# Designing a nanobody against a UBP-type domain

Target, a UBP-type domain-containing protein from Bilateria: MAEGSSGACGGGGVSTFLLVDNPEVETMHAVIPLEWCKHLESISPVPAAGISTSASCEECKDSHENWVCLHCYKVLCGRFVHEHMLLHGVSQEHYMVLSFSDLSVWCYACESYVHNDLLMDAKRAAHRDKFGEDIPNTN

Starting nanobody: EVQLVESGGGLVQTGDSLRLSCAASGSNVQYYSMAWFRQAPGKQRELVARVMMLGRLIYADFAKVRFTISRDTAKQTVYLQMSSLRPEDTAVYYCAVLDMLDAYWGQGTQVTVSS

A model of the two together, with the target as the first chain:
Amino acid sequence: MAEGSSGACGGGGVSTFLLVDNPEVETMHAVIPLEWCKHLESISPVPAAGISTSASCEECKDSHENWVCLHCYKVLCGRFVHEHMLLHGVSQEHYMVLSFSDLSVWCYACESYVHNDLLMDAKRAAHRDKFGEDIPNTN
Amino acid sequence: EVQLVESGGGLVQTGDSLRLSCAASGSNVQYYSMAWFRQAPGKQRELVARVMMLGRLIYADFAKVRFTISRDTAKQTVYLQMSSLRPEDTAVYYCAVLDMLDAYWGQGTQVTVSS
């Protein structure tokens, strides 16, 4: 469990939120994603083949914690396995990635979660593959 | 996996300068942001300054003028240069490596600023 940490992050639409476990606080702090970051401009359309959330890391074949790159759609493992997605992101400058664990989107460059309507096609495709049903519309 | 070694704290007088250092080691640590936080007695830990992965610097309002964060990428060491110190800067200063929602903390170094 992370020890009490907090942070502030200035600059264009970046939110700073750290999970704090403090006995004088009623609940753990919620993660608040950015509503926009400039790296949203670099995402690509979901491939016609869709997103396979059961795919293994393309480098090490591990299946435990994988992400998909929202620019080139490679599937690579996360920080708790071998960090192949981080290495891909920094080497190719592909900063937007979607988790197969909880379908959250992380931007490596902004070091924050991001939520925006532009991400919904990828989130729906991953959700449909993972759960067999579409994300409910919130019209 | 991430290890942090802080140094440079001590007892100083109002108006003095002090430089804190934090050496980080661990797999891929050069790709994580690093930060200084501080915690005064009875208060919550608060951000002082952060250097992000791509080099952008973030400062708390109280630190913008008097403190400078910098990073030596070859040594994976982050520094906090503190100038014009005031008694309210008295706190334990913690180095951190920030990994998404988690932080890896050093043991902290005490800074005490006397009147």

The target site combines charged residues (R79, E83, E111), a nonpolar helical patch (L86, L87, V90) and several aromatic rings (W67, Y95, W106, Y108, Y113). Numbering runs sequentially along each chain and follows no antibody scheme. Every swap is in the nanobody, whose binding loops are CDR1, CDR2 and CDR3, and is compared with the reference, the best design so far. All structures and binding effects here are computed predictions, not laboratory measurements.

## Round 1

Is S to D at position 33, in CDR1, expected to enhance or reduce affinity?

Prediction: It is expected to reduce it sharply, so the starting design remains the reference.

S33 hydrogen-bonds to the target's E111, whereas the variant has no reliable bound arrangement. The spot probably suits serine's small hydroxyl. Aspartate is larger, cannot donate that bond and brings a negative charge toward another.

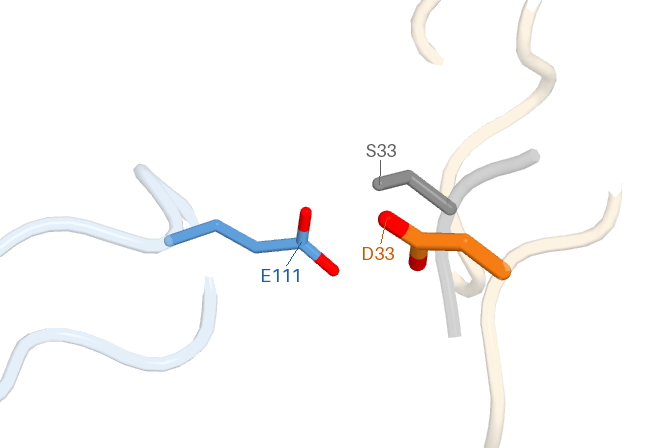
S to D at position 33, with the old side chain gray, the new one orange and the target's E111 blue. Each close-up shows one of several predicted models, with close polar atoms joined by dashes; only those that persist from model to model count as bonds in the text.

## Round 2

Is L to V at position 98, in CDR3, likely to strengthen binding?

Prediction: No, it is probably neutral, and leucine stays.

L98 has no lasting contact with the target. The shorter valine grazes the target's L19, and in a shifted pose the binder's D102 meets the target's R79. These additions appear to bring no net benefit.

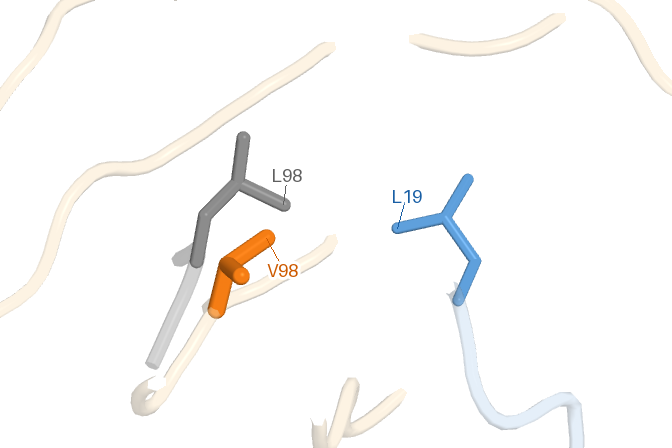
L to V at position 98, beside the target's L19.

## Round 3

With I to Q at position 58, in CDR2, does the binder hold the target any differently?

Prediction: Not really. The modelled hold is much the same, and the reference stands.

Isoleucine only brushes the target's A8. With polar glutamine the pose moves and that touch disappears, suggesting that it contributes little.

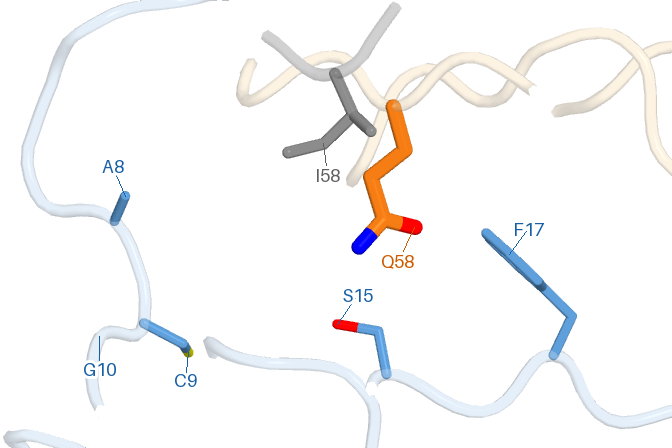
I to Q at position 58, with the target's A8, C9, G10, S15 and F17.

## Round 4

Should M to L at position 100, in CDR3, raise or lower affinity?

Prediction: It is expected to lower it, so methionine stays.

M100 nestles against the target's W67, R79 and W106, while the leucine variant cannot be placed with confidence. Both side chains are nonpolar, so shape may be the issue: flexible, unbranched methionine can follow aromatic surfaces that branched leucine may fit poorly.

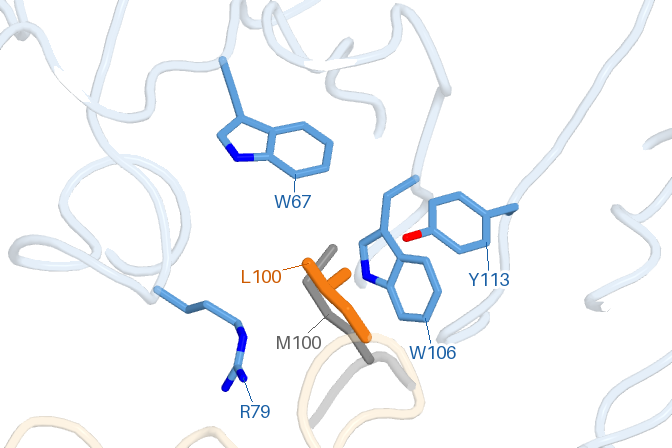
M to L at position 100, among the target's W67, R79, W106 and Y113.

## Round 5

Is L to G at position 101, in CDR3, likely to strengthen binding?

Prediction: Yes, likely. The G101 variant becomes the reference.

Leucine rests against the target's V31 and Y113. With glycine, the binder repositions and this residue only skims the target's F17 and W106. Less contact can evidently be favorable, perhaps because removing the side chain gives the loop room or flexibility to settle better.

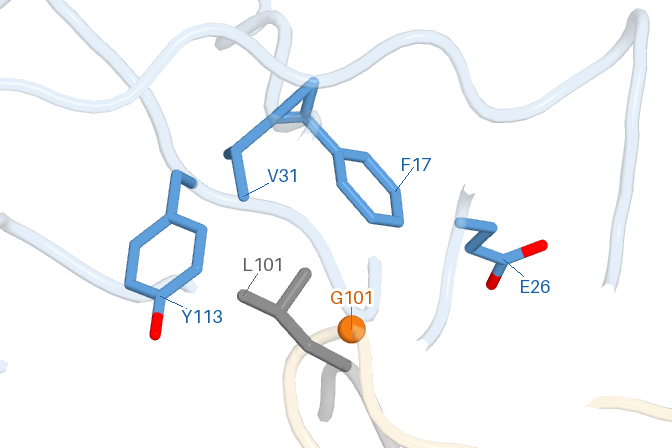
L to G at position 101, with the target's F17, E26, V31 and Y113.

## Round 6

Does S to F at position 27, in CDR1, change the binder's grip?

Prediction: Yes, the modelled grip loosens, and the swap is dropped.

Serine lightly touches the target's E83, but the bulky phenylalanine finds no steady partner. The pose shifts and the binder's N28 loses its hydrogen bond to E83. That loss may outweigh any relief from the binder's D99 moving away from the similarly charged E83.

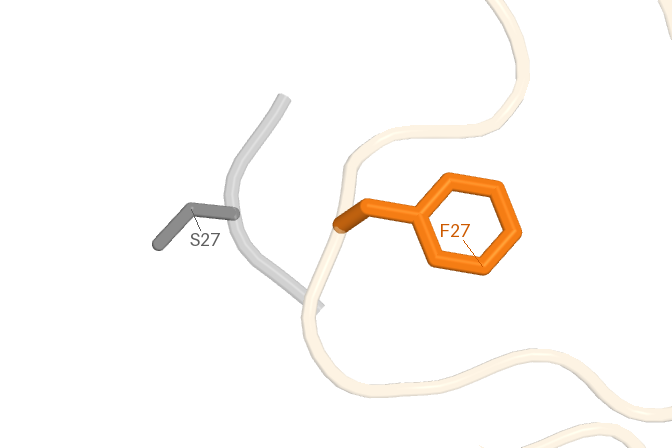
S to F at position 27, with the old binder overlaid on the new pose and no target residue near enough to draw.

## Round 7

Is Y to M at position 31, in CDR1, expected to enhance or reduce affinity?

Prediction: It is expected to reduce it, so tyrosine stays.

Y31 covers the target's helical L86, L87 and V90. In the altered pose, methionine reaches the leucines but misses V90. A broad ring probably covers this nonpolar patch better than a slender chain.

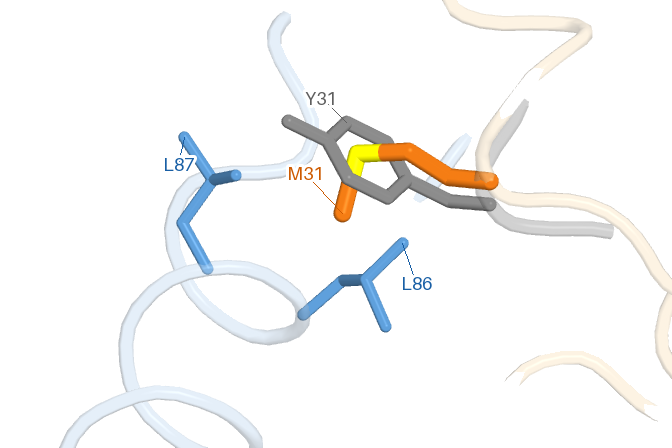
Y to M at position 31, by the target's L86 and L87, with the old binder overlaid on the new pose.

## Round 8

Is N to G at position 28, in CDR1, likely to tighten binding?

Prediction: No, it probably weakens it, and the reference is unchanged.

Glycine has no side chain to replace asparagine's hydrogen bond to the target's E83. The binder also shifts, separating its Y32 from the target's L86. The amide may therefore help position the surrounding loop.

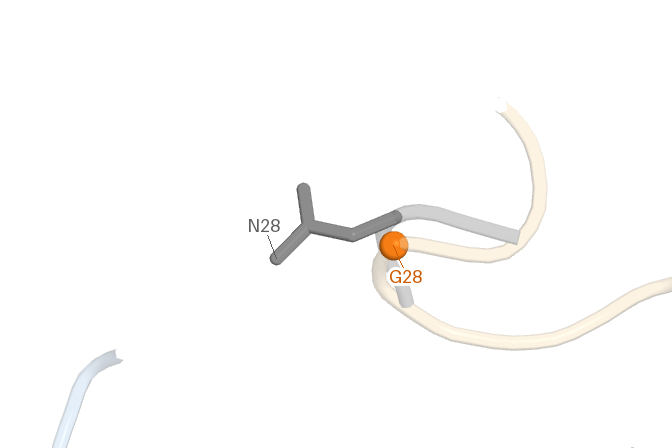
N to G at position 28, with the old binder overlaid on the new pose and no target residue within drawing range.

## Round 9

With A to M at position 103, in CDR3, does the binder hold on any differently?

Prediction: Not really. The computed hold is about the same, and alanine stays.

Although the pose changes, neither residue engages the target consistently. The extra nonpolar surface seems to go unused.

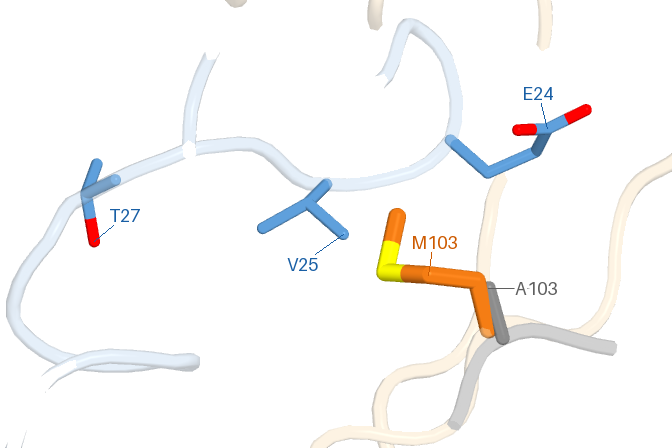
A to M at position 103, with the target's E24, V25 and T27.

## Round 10

Should S to N at position 33, in CDR1, raise or lower affinity?

Prediction: It is expected to lower it greatly, so serine stays.

In place of serine's hydrogen bond to the target's E111, there is again no dependable pose. Asparagine is neutral and can donate hydrogen bonds, so charge repulsion cannot explain both this result and round 1. A tight requirement for size and geometry would fit both.

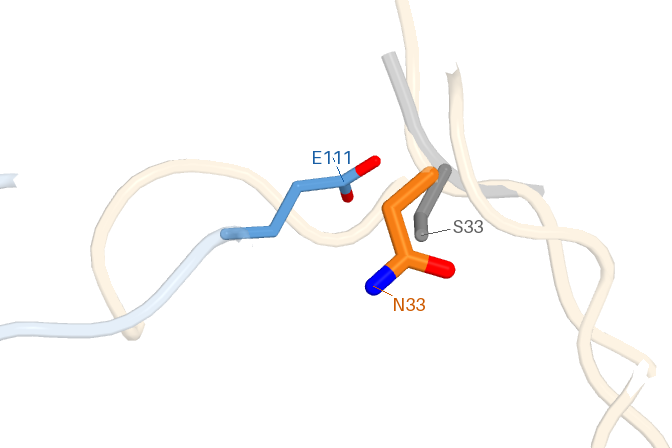
S to N at position 33, near the target's E111, with the variant overlaid on the earlier design's pose.

## Round 11

Is D to I at position 102, in CDR3, likely to strengthen binding?

Prediction: No, it probably weakens it, and aspartate is retained.

In the reference, D102 forms a salt bridge with the target's R79. Isoleucine merely brushes the target's L19, while a change of pose brings the binder's W105 against the target's V20. These nonpolar contacts apparently fail to repay the lost charge pair.

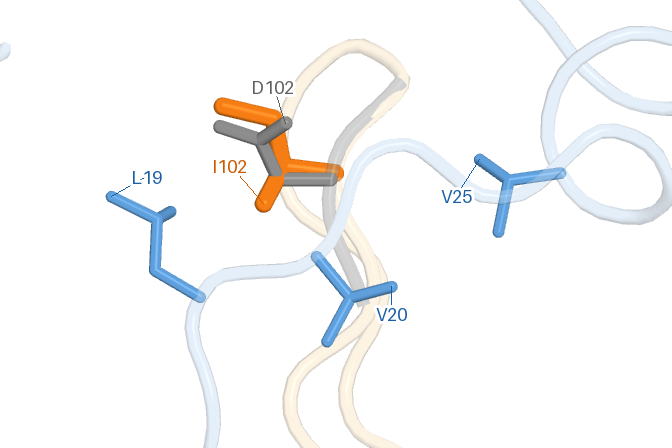
D to I at position 102, with the target's L19, V20 and V25 and the old binder overlaid on the new pose.

## Round 12

Does G to T at position 101, in CDR3, alter the binder's hold?

Prediction: Yes, the predicted hold weakens, so glycine stays.

Glycine's faint contact with the target's F17 and W106 gives way, in a shifted pose, to threonine pressing against V31 and Y113. Leucine has those same target partners and also trails glycine. This supports the idea that the loop sits better without a side chain here.

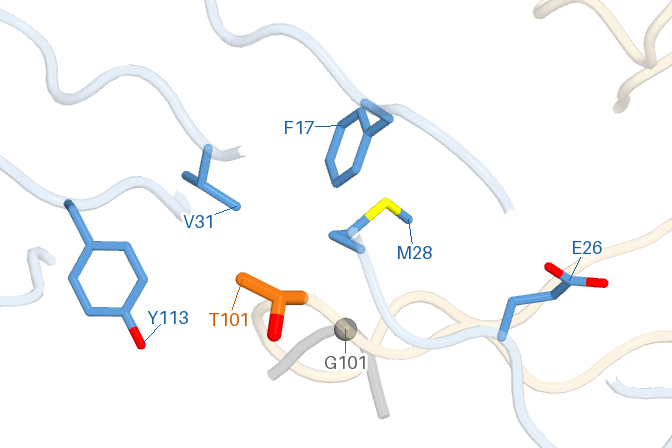
G to T at position 101, with the target's F17, E26, M28, V31 and Y113.

## Round 13

Is A to I at position 103, in CDR3, expected to enhance or reduce affinity?

Prediction: It is expected to do neither, and the reference stands.

Unlike alanine, isoleucine reaches the target, leaning on M28. However, the binder moves and its Y32 leaves the target's L86. The gain and loss may cancel.

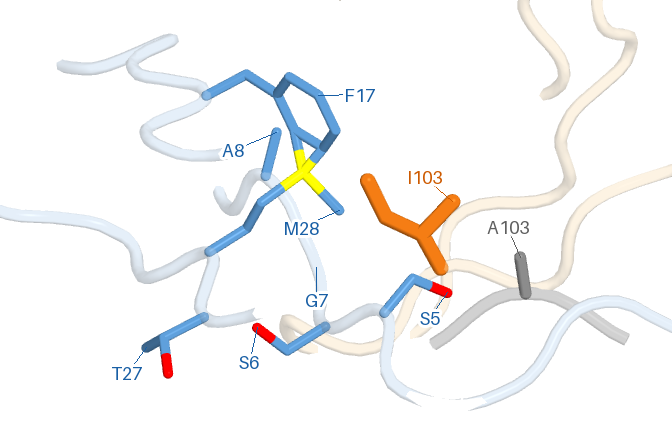
A to I at position 103, with target residues including F17, T27 and M28.

## Round 14

Is N to D at position 28, in CDR1, likely to improve binding?

Prediction: No, it probably weakens it, so asparagine stays.

Aspartate has a similar shape, but the hydrogen bond to the target's E83 vanishes. As the pose adjusts, the target's L86 gains contact with the binder's M53 and loses it with Y32. Together with round 8, this suggests that E83 needs a hydrogen-bond donor here. Aspartate's negative charge may add a penalty.

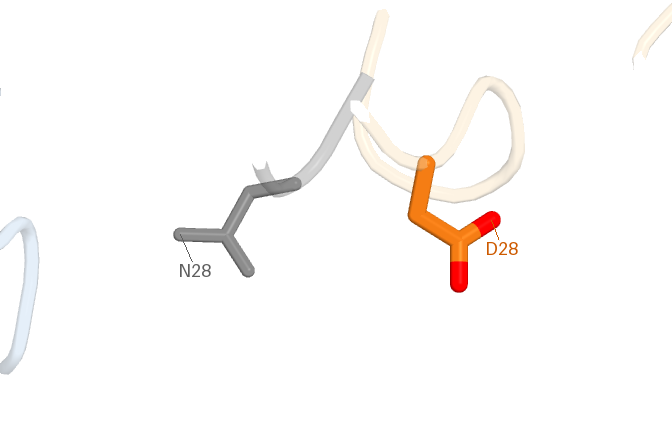
N to D at position 28, with the old binder overlaid on the new pose and no target residue close enough to show.

## Round 15

With L to Y at position 98, in CDR3, does the binder hold the target any differently?

Prediction: Yes, it is predicted to hold on better. Y98 joins G101 in the new reference.

Neither leucine nor tyrosine touches the target steadily. The pose shifts and the binder's M52 loses contact with the target's C110, so the contacts do not explain the improvement.

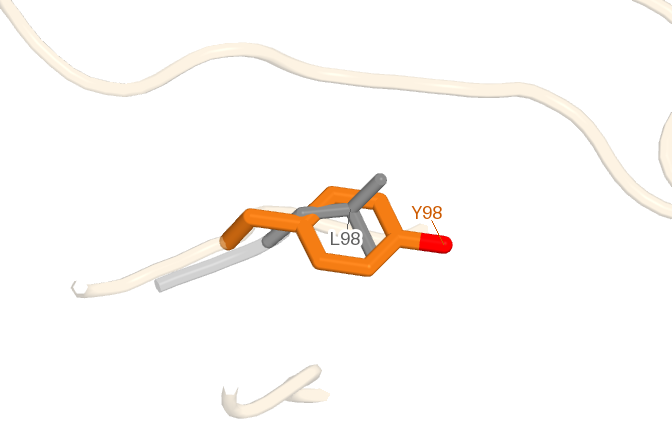
L to Y at position 98, with the old binder overlaid on the new pose and no target residue near enough to appear.

## Round 16

Should Y to K at position 32, in CDR1, raise or lower affinity?

Prediction: It is expected to raise it, and K32 enters the reference.

Tyrosine hydrogen-bonds to the target's E83 and lies against L86. In a shifted pose, lysine gives up L86 and forms a salt bridge with E83. Complementing that negative charge is probably worth more than the ring's contact.

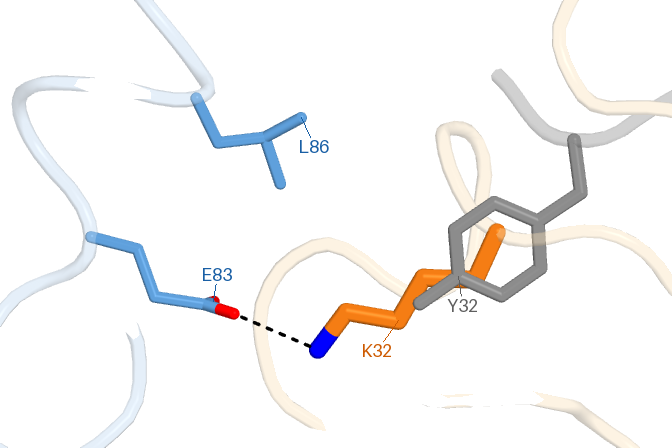
Y to K at position 32, with the target's E83 and L86.

## The final design

The best design combines L to G at position 101, L to Y at position 98 and Y to K at position 32. It is predicted to bind far better than the start, with a confidently modelled interface.

Final nanobody: EVQLVESGGGLVQTGDSLRLSCAASGSNVQYKSMAWFRQAPGKQRELVARVMMLGRLIYADFAKVRFTISRDTAKQTVYLQMSSLRPEDTAVYYCAVYDMGDAYWGQGTQVTVSS

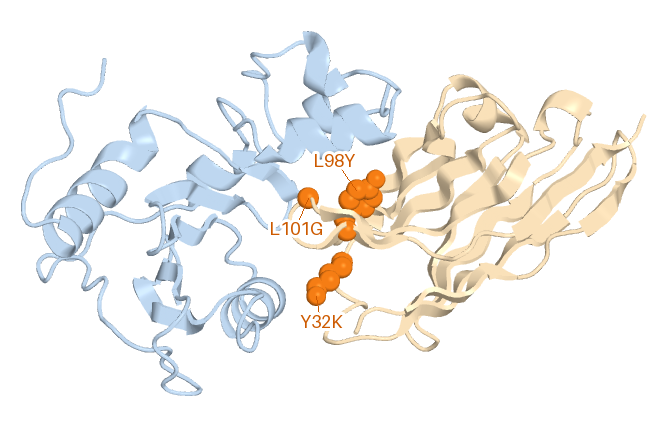
The final complex, with the target pale blue, the binder pale orange and side chains that differ from the start as orange spheres.

## What does this target want from a binder?

The predictions favor complementary partners for the target's charges. Its E111 takes a salt bridge from the binder's R50 and hydrogen bonds from S33 and the M53 backbone. Its E83 pairs with an amide at binder position 28 and a positive charge at 32, while its R79 pairs with the binder's D99 and D102.

For nonpolar contact, they favor an aromatic ring at binder position 31 over the helical patch and methionine at 100 against the target's tryptophans. The binder's M52, M53 and L54 add further contact, though no swap tests them. Glycine is preferred at 101 and, for unclear reasons, tyrosine at 98. The swaps tried at 58 and 103 make little difference.

Above all, the predictions argue against replacing the binder's small S33 with aspartate or asparagine. They also disfavor phenylalanine at 27, losing the donor at 28, methionine at 31, leucine at 100, leucine or threonine at 101, and trading the charge at 102 for isoleucine.